An isoleucine marked the site, its oily, branched side chain sitting on a helix directly beside a long, charged arginine. It belonged to the target, an SMI1/KNR4 family protein from Streptomyces, possibly represented here by a single domain. The binder was a nanobody, numbered sequentially along its chain. Every structure and outcome described here was computed, and none was measured.

Target sequence: MTDDELFDAVEARVREGRPTDFPQQLPLPGPAALAAVEDFERIVGRPMPPLVRRIYLEMADGGIGPFGGICALEDEGMLDGYVEYLTARLDPEDPPPPPAGVLFFCDMGCAQWFLLDCRHPDGQMWWWEEGDRYKLDLTFPQWLESWLSGRSWSERGATEAINSLKLSDESWIGPWATEGLAIEMPDGP

Starting nanobody: QVQLQESGGGLVQAGGSLRLSCTYSGQTGRNLINGWFRQAPGKERETVATILVPIDRTQYADAVKGRFTISRDNAKDTVYLEMNSLKPEDTAVYYCASLDVDEGGGLYTNWGQGTQVTVSS

Co-folded model of the target and the binder:
């Protein structure tokens, strides 16, 4: 599907009262301010992927997508977590943060996350499981399309469904892939 | 390389005020997070305050909240620490530091030499 088709399909799902996999508890927040997106891009140092940017600016500041939806951008959202994570390390012996441009994006519960990697122009998706990091065979548009196609990750067996999307069966704990681009895996850990 | 130099330390009586300055030069990369730190004799270095330069977002240690203010002047490449209602327990060497959000690996990699602040009772 094109970005326009994906946007329209998500918008239709929102109008049907199904912005996430869960029953809607509260109204969606309004769209994010342009200044908040500009601050994100300035601090992260990468452009926000176009479809992500459009959803935040034109539809809602979070609360759309798989599980409980993507994180809000503004207050107590994705940017606050990013900055806090970057500044938490005072001891060189502590584990380093994710690479610049990679953010915790969609909470799956049980210490699992989808990460958004803004080093890829369309957004590379990663699965975070209790500190382990798996590069997925999905950009953000493909991730969104997979959700819209009814391949629910929030249903029974979500972990098994996500495992089939990994670019590698290796349960990898090694360093982040420095190339960070979608589809391609770096040579081993 | 970013070079940092502190000034404004000294001796002051309890309840007094001081303003520390940190000037930086040779800025390369994205040193977007600046901080003030202190180390008292026999203690570990601790964070006092930080500022995220593009949007002036600040954070403070609980011990200094409401008494200290971090700010910046982009025109002068200077970060300030305004210290009010000083207590003897604020006595320490104060350091400024910067963090490169891309290359630093989450560590403050550029440090000043330190300035002594002594608060007498």
């Amino acid at each position: 599907m094109t970005d326009d088709e994906l946007f329209d399909a998500v918008e239709a799902r929102v109008r049907e009262g199904r912005p996430t996999d869960f029953p809607q508890q509260l109204p969606l927040p309004g769209p994010a301010a342009l200044a908040a997106v500009e601050d994100f891009e300035r601090i992260v140092g990468r452009p926000m992927p176009p479809l992500v940017r459009r959803i935040y600016l034109e539809m809602a500041d979070g609360g759309i997508g798989p599980f409980g939806g993507i994180c809000a951008l503004e207050d107590e959202g994705m940017l606050d977590g990013y900055v806090e994570y970057l500044t938490a390390r005072l001891d060189p012996e502590d584990p380093p943060p994710p690479p610049a441009g990679v953010l915790f994006f969609c909470d799956m519960g049980c210490a699992q996350w989808f990460l958004l990697d803004c080093r890829h122009p369309d957004g590379q998706m990663w699965w975070w499981e209790e500190g382990d990091r798996y590069k997925l065979d999905l950009t953000f548009p493909q991730w969104l399309e997979s959700w819209l196609s009814g391949r629910s990750w929030s249903e029974r067996g979500a972990t098994e469904a996500i495992n089939s999307l990994k670019l590698s069966d290796e349960s990898w704990i090694g360093p982040w892939a420095t190339e960070g681009l979608a589809i391609e895996m770096p040579d081993g850990p | 390389q970013v070079q940092l130099q502190e000034s404004g330390g000294g001796l002051v009586q309890a309840g007094g005020s001081l303003r520390l300055s940190c000037t930086y030069s040779g800025q390369t990369g994205r040193n977007l997070i600046n901080g003030w730190f202190r180390q008292a004799p026999g203690k570990e270095r601790e964070t006092v305050a930080t500022i995220l330069v593009p949007i002036d977002r600040t954070q403070y240690a609980d011990a200094v909240k409401g008494r200290f203010t971090i700010s910046r002047d982009n025109a002068k490449d200077t970060v300030y620490l305004e210290m009010n209602s000083l207590k003897p327990e604020d006595t320490a060497v104060y350091y400024c530091a910067s963090l490169d959000v891309d290359e630093g690996g989450g560590l403050y990699t550029n440090w000043g030499q330190g300035t002594q602040v002594t608060v007498s009772s």

The isoleucine was target I43 and its neighbor was R42, and the nanobody's CDR1 and CDR2 loops met them both. CDR3 reached a second helical stretch, from target L86 to L90. Each variant carried one swap in the nanobody and was compared with the running best, which began as the starting design.

The first swap, L32→M, changed a CDR1 leucine that only grazed target R42 and I43. Computed binding went down sharply, and the variant could not be placed on the target with confidence. So light a contact does not explain the loss, although the leucine may have helped shape its loop in a way that unbranched methionine could not.

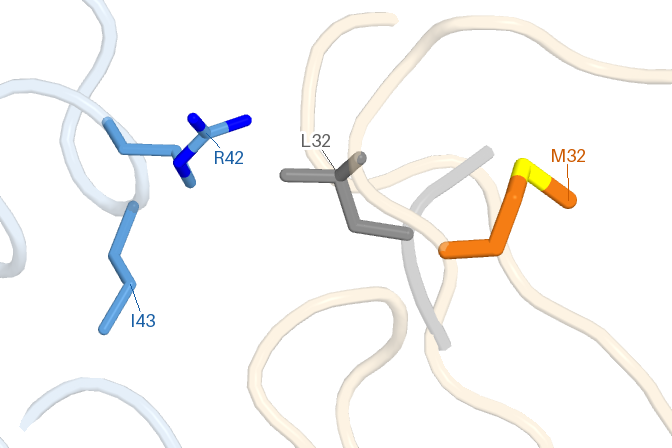
L32→M near target R42 and I43, with the old side chain in gray, the new one in orange and target residues in blue. Here and below, any dashes link polar atoms that lie close in one sampled model; some don't hold up in repeat predictions, and the text doesn't count them.

In CDR3, L107→K replaced a leucine that lay against target R89, L90 and P92. This variant was a far poorer predicted binder, with no dependable docking position. Lysine has a long carbon chain but ends in a positive charge, which probably suited neither the nonpolar patch nor the adjacent arginine.

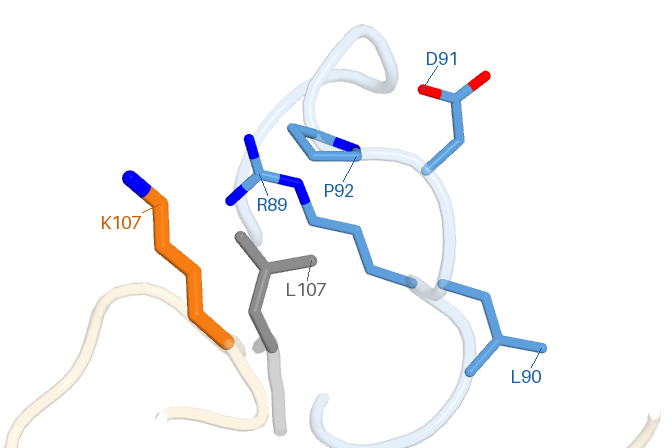
L107→K, laid onto the earlier pose, with target R89, L90, D91 and P92.

R30→D reversed the charge of a CDR1 residue that hydrogen-bonded to the backbone of target R42 and I43. The modelled interface deteriorated badly, leaving the nanobody's placement uncertain. Backbone carbonyls at the end of a helix welcome hydrogen-bond donors such as arginine, and a short, negative aspartate would have had none to offer.

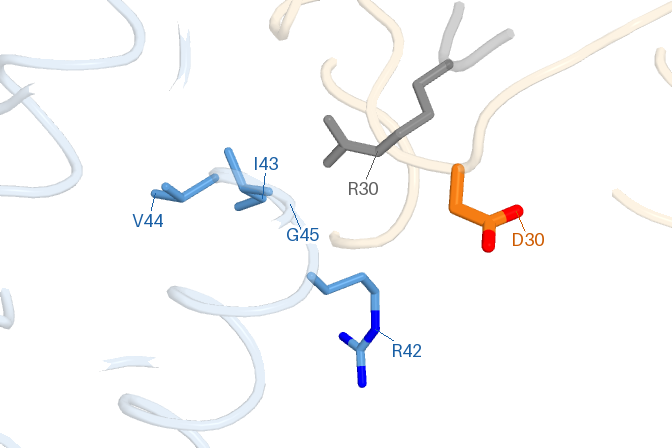
R30→D, laid onto the earlier pose, with target R42, I43, V44 and G45.

G105→D added a side chain to a CDR3 glycine whose backbone hydrogen-bonded to target R89. The swap was predicted to weaken binding greatly, and no reliable complex emerged. An acid beside an arginine might seem attractive, but glycine can adopt backbone angles that other residues resist, and the loop may have depended on them.

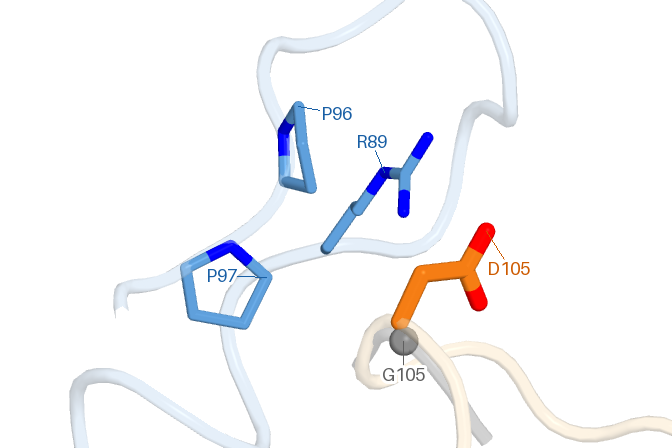
G105→D, laid onto the earlier pose, with target R89, P96 and P97.

L52→V shortened a CDR2 leucine that rested on target I43 and V83. Computed binding went down, and the binding geometry became doubtful. Valine kept the nonpolar character but, one carbon smaller, probably could not bridge those two residues as well.

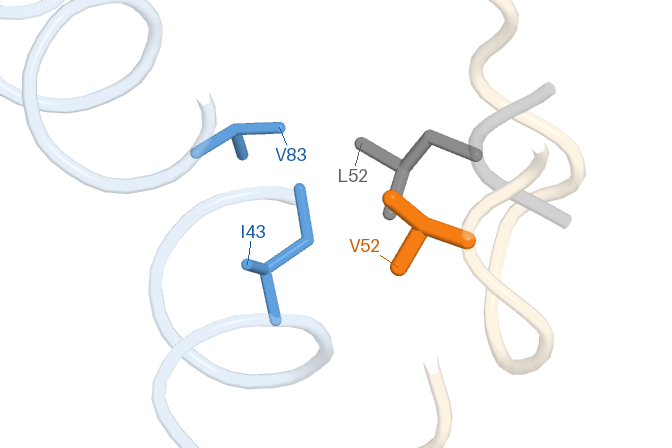
L52→V with target I43 and V83.

L107→S put a small polar residue in place of the CDR3 leucine that covered target R89, L90 and P92. The result was a much poorer predicted binder with no settled position on the target. Serine carries no charge, so its failure alongside lysine suggested that the loss of leucine's nonpolar bulk mattered in itself.

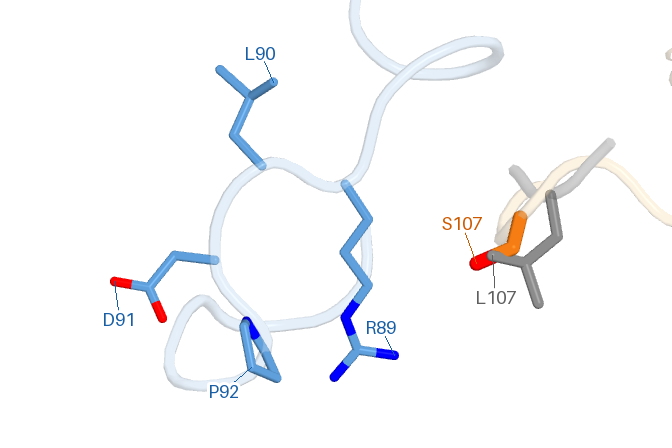
L107→S, laid onto the earlier pose, with target R89, L90, D91 and P92.

With L52→F, an aromatic ring replaced the leucine spanning target I43 and V83. The modelled interface deteriorated severely, and the docking could not be trusted. Both a smaller and a larger nonpolar residue had now done worse, which pointed to a space that selected for shape as well as greasiness.

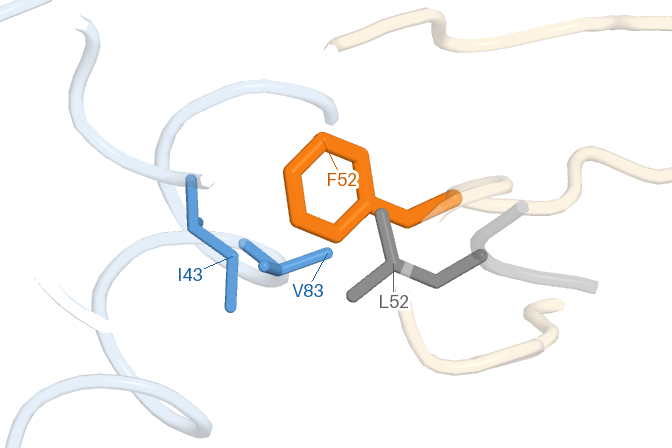
L52→F with target I43 and V83.

L32→Y enlarged the CDR1 leucine that brushed target R42 and I43. Computed binding fell a long way, and no clear arrangement of the two proteins was found. Since methionine had also fared badly, the loss of leucine's particular shape seemed a likelier cause than tyrosine's ring alone.

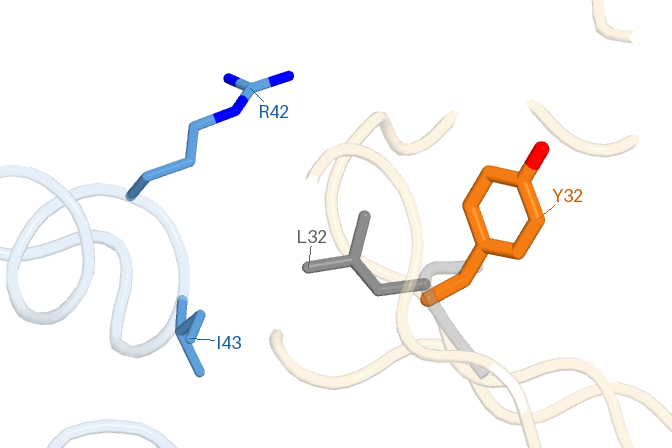
L32→Y with target R42 and I43.

One position along, I33→P replaced an isoleucine that leaned on target T87. This was predicted to weaken binding drastically, with the nanobody's position left unresolved. Proline restricts the backbone and lacks an amide hydrogen, so it may have distorted the end of CDR1 as well as giving up the isoleucine's contact.

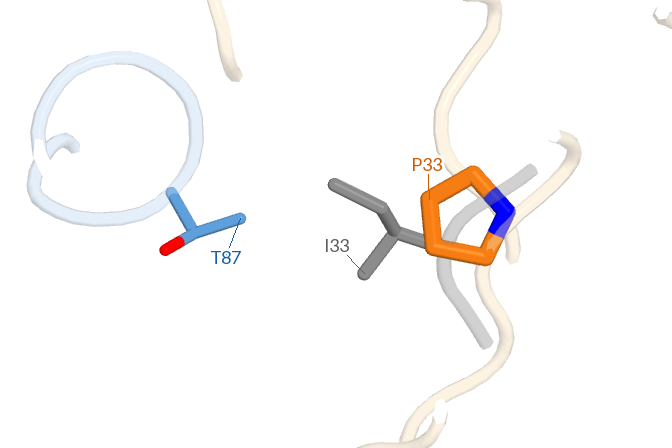
I33→P, laid onto the earlier pose, with target T87.

G105→E placed a longer acid at the glycine whose backbone bonded to target R89. The variant was a poorer predicted binder, again without a convincing placement, though it lost less than the aspartate variant had. Neither acid gave evidence of a useful salt bridge, consistent with a need for glycine's flexibility or small size.

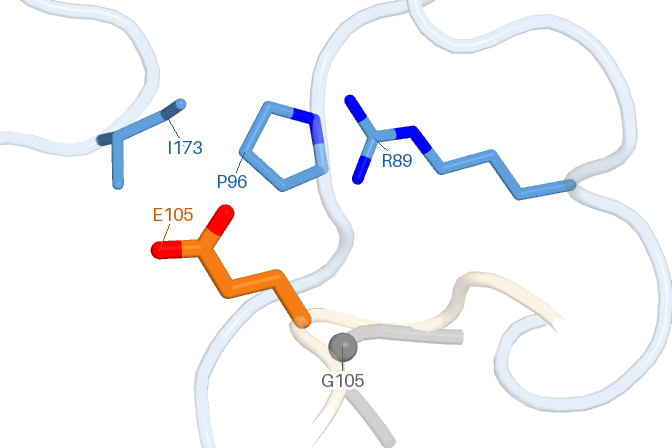
G105→E with target R89, P96 and I173.

L32→V trimmed the leucine at the edge of target R42 and I43. The modelled interface deteriorated markedly, and its geometry was unreliable. Smaller, larger and more flexible replacements had all cost heavily here, so this leucine probably had a structural role that its faint target contacts concealed.

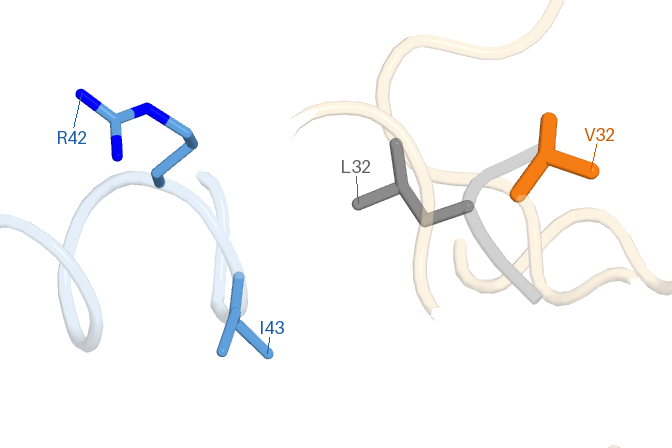
L32→V with target R42 and I43.

L52→D introduced a charge where leucine had lain across target I43 and V83. Computed binding dropped steeply, and no credible docking remained. Aspartate branches much as leucine does, but burying a carboxylate against nonpolar side chains costs it its water, which probably compounded the loss of packing.

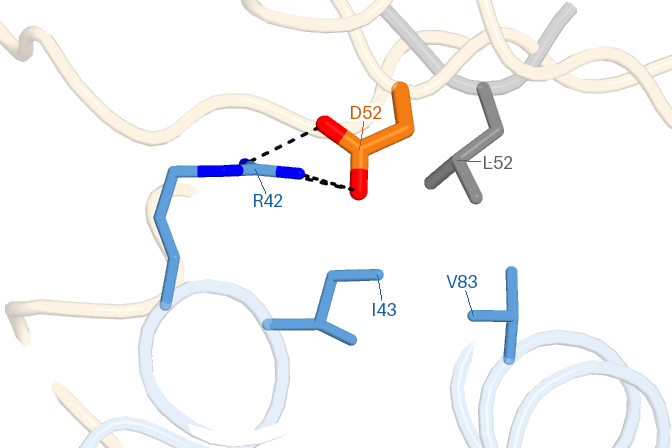
L52→D with target R42, I43 and V83.

G106→N changed a CDR3 glycine that made only glancing contact with target L86, R89 and P97. The swap was predicted to strengthen binding, and the variant became the running best. The asparagine itself kept no consistent contact with the target, but the nanobody shifted its position. Its L32 now met target L86, its I33 met L90, and its P54 met I43. In exchange, nanobody V101 left target L86, L107 left L90, and the backbone of G105 lost its bond to R89. The benefit was therefore probably indirect, arising from a changed loop that reseated the whole binder.

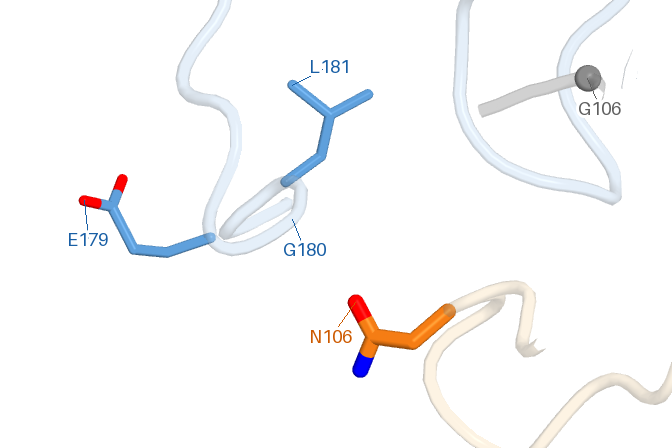
G106→N, with the old binder laid onto the new pose, and target E179, G180 and L181.

With N106 in place, G104→L gave a side chain to another CDR3 glycine, one that just skimmed target R119. The modelled interface improved, and this swap was also carried forward. The backbone of L104 now hydrogen-bonded to R119. A leucine side chain cannot make such a bond, so it may have helped by steadying the main chain in a suitable position.

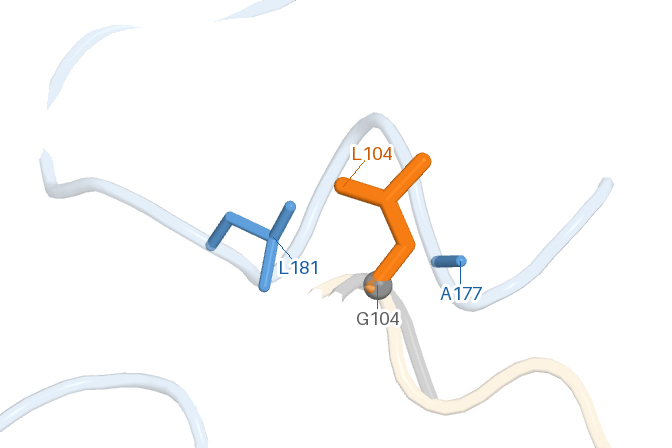
G104→L with target A177 and L181.

R30→F replaced the CDR1 arginine, which in the running best hydrogen-bonded to the backbone of target R42, I43 and V44. Computed binding went down. The phenylalanine only brushed target I43 and G45, and the hydrogen bonds were gone. Like aspartate, it had no donor in its side chain, which suggested that this position needed polar hydrogens as well as reach.

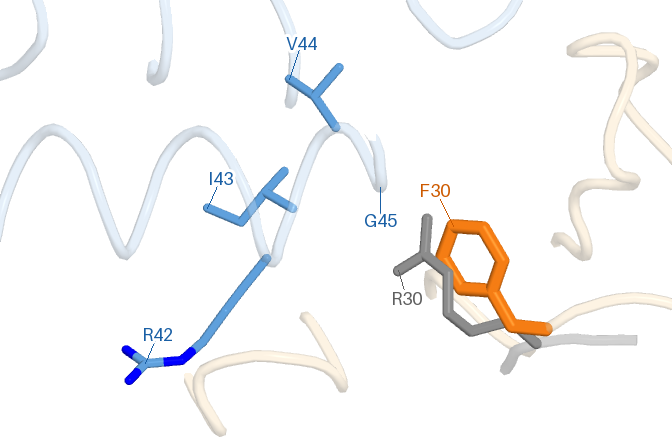
R30→F with target R42, I43, V44 and G45.

At the base of CDR3, A97→M lengthened an alanine that scarcely reached target L90. Predicted binding was essentially unchanged, and the running best kept its alanine. Methionine did settle against L90, but nanobody I33 lost contact with target L86, L99 lost R89, and framework R45 lost its salt bridge to target D91. The local gain appeared to be cancelled by these losses.

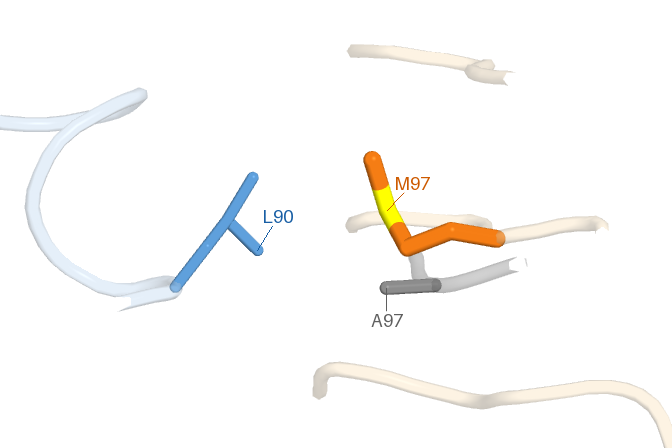
A97→M with target L90.

L107→I moved the branch point of a CDR3 leucine that by now lay against target L86, R89 and A100. This variant was a better predicted binder and became the running best. Isoleucine kept L86 and R89 and touched target P99 in place of A100. Elsewhere, nanobody L32 moved from target L86 to I43, and T109 lost a hydrogen bond to the backbone of target R89. Unlike lysine and serine, which had been tried before the binder shifted, isoleucine preserved the nonpolar bulk, and its shape probably suited the patch better.

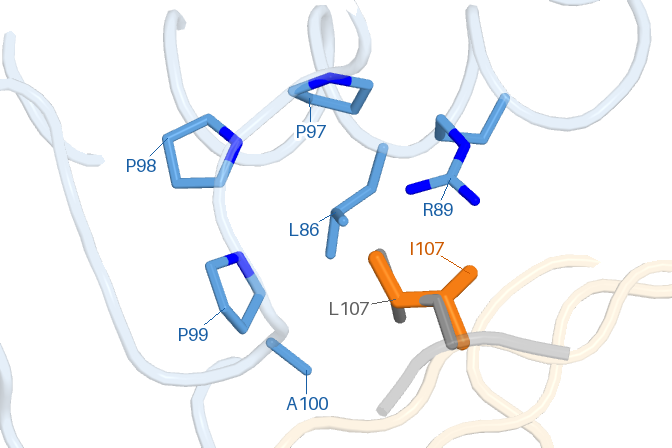
L107→I with target L86, R89, P97, P98, P99 and A100.

P54→K replaced a CDR2 proline that nestled against target R42 and I43. The swap was predicted to weaken binding substantially and was not kept. Lysine formed no lasting contact with the target. Proline's compact ring had probably both fitted the helix surface and stiffened the loop, whereas lysine brought flexibility and a positive charge near R42.

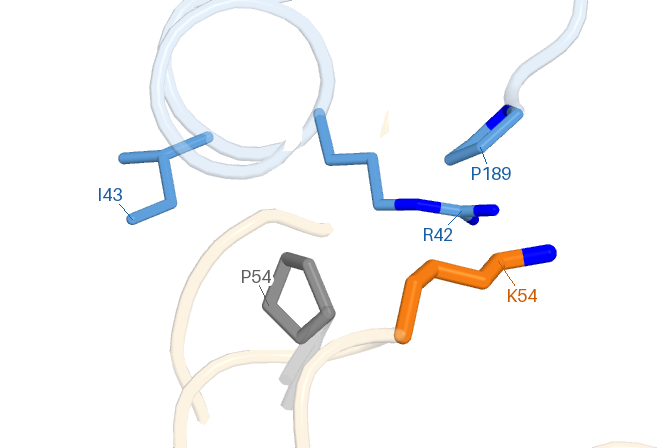
P54→K with target R42, I43 and P189.

The best design overall combined G106→N, G104→L and L107→I, all in CDR3. It was a far better predicted binder than the starting nanobody, and its interface was modelled with confidence.

Final nanobody: QVQLQESGGGLVQAGGSLRLSCTYSGQTGRNLINGWFRQAPGKERETVATILVPIDRTQYADAVKGRFTISRDNAKDTVYLEMNSLKPEDTAVYYCASLDVDELGNIYTNWGQGTQVTVSS

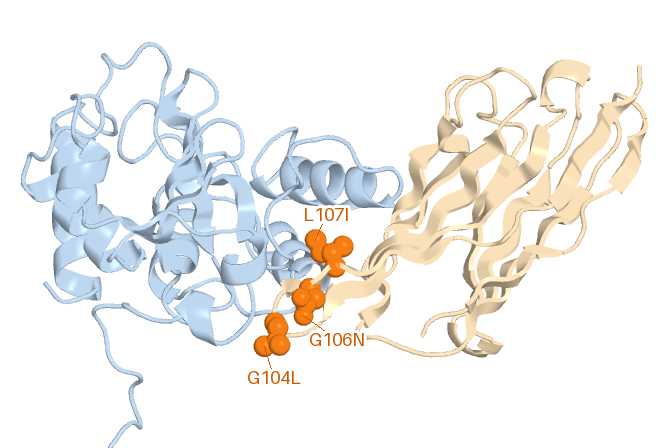
The final complex, with the target in pale blue, the nanobody in pale orange and the side chains that differ from the start as orange spheres.

Around target R42 and I43, the predictions favored closely fitted nonpolar side chains: nanobody L32, P54 and L52, the last also reaching target V83. Beside them, they favored a long hydrogen-bond donor, R30, directed at the target backbone from R42 to V44. Nanobody I55 added packing near target D39, and R57 formed salt bridges with target E74 and D80, though neither position was varied.

The other nonpolar patch, around target L86, T87 and L90, was covered by nanobody I33, L99 and I107, with untested support from framework F37 and W111 and from the salt bridge between R45 and target D91. In CDR3 the predictions favored a branched nonpolar residue at 107, asparagine at 106, glycine at 105 and leucine at 104. The backbones of L104 and G105 bonded to target R119 and A100, respectively.

The predictions went against charged or small polar residues at nanobody positions 52, 54 and 107, acids at 105, proline at 33, and side chains without a donor at 30. They also went against every replacement tried for L32 and L52, even nonpolar ones. What they favored was keeping the close fit of CDR1 and CDR2 while adjusting how CDR3 lay against the target.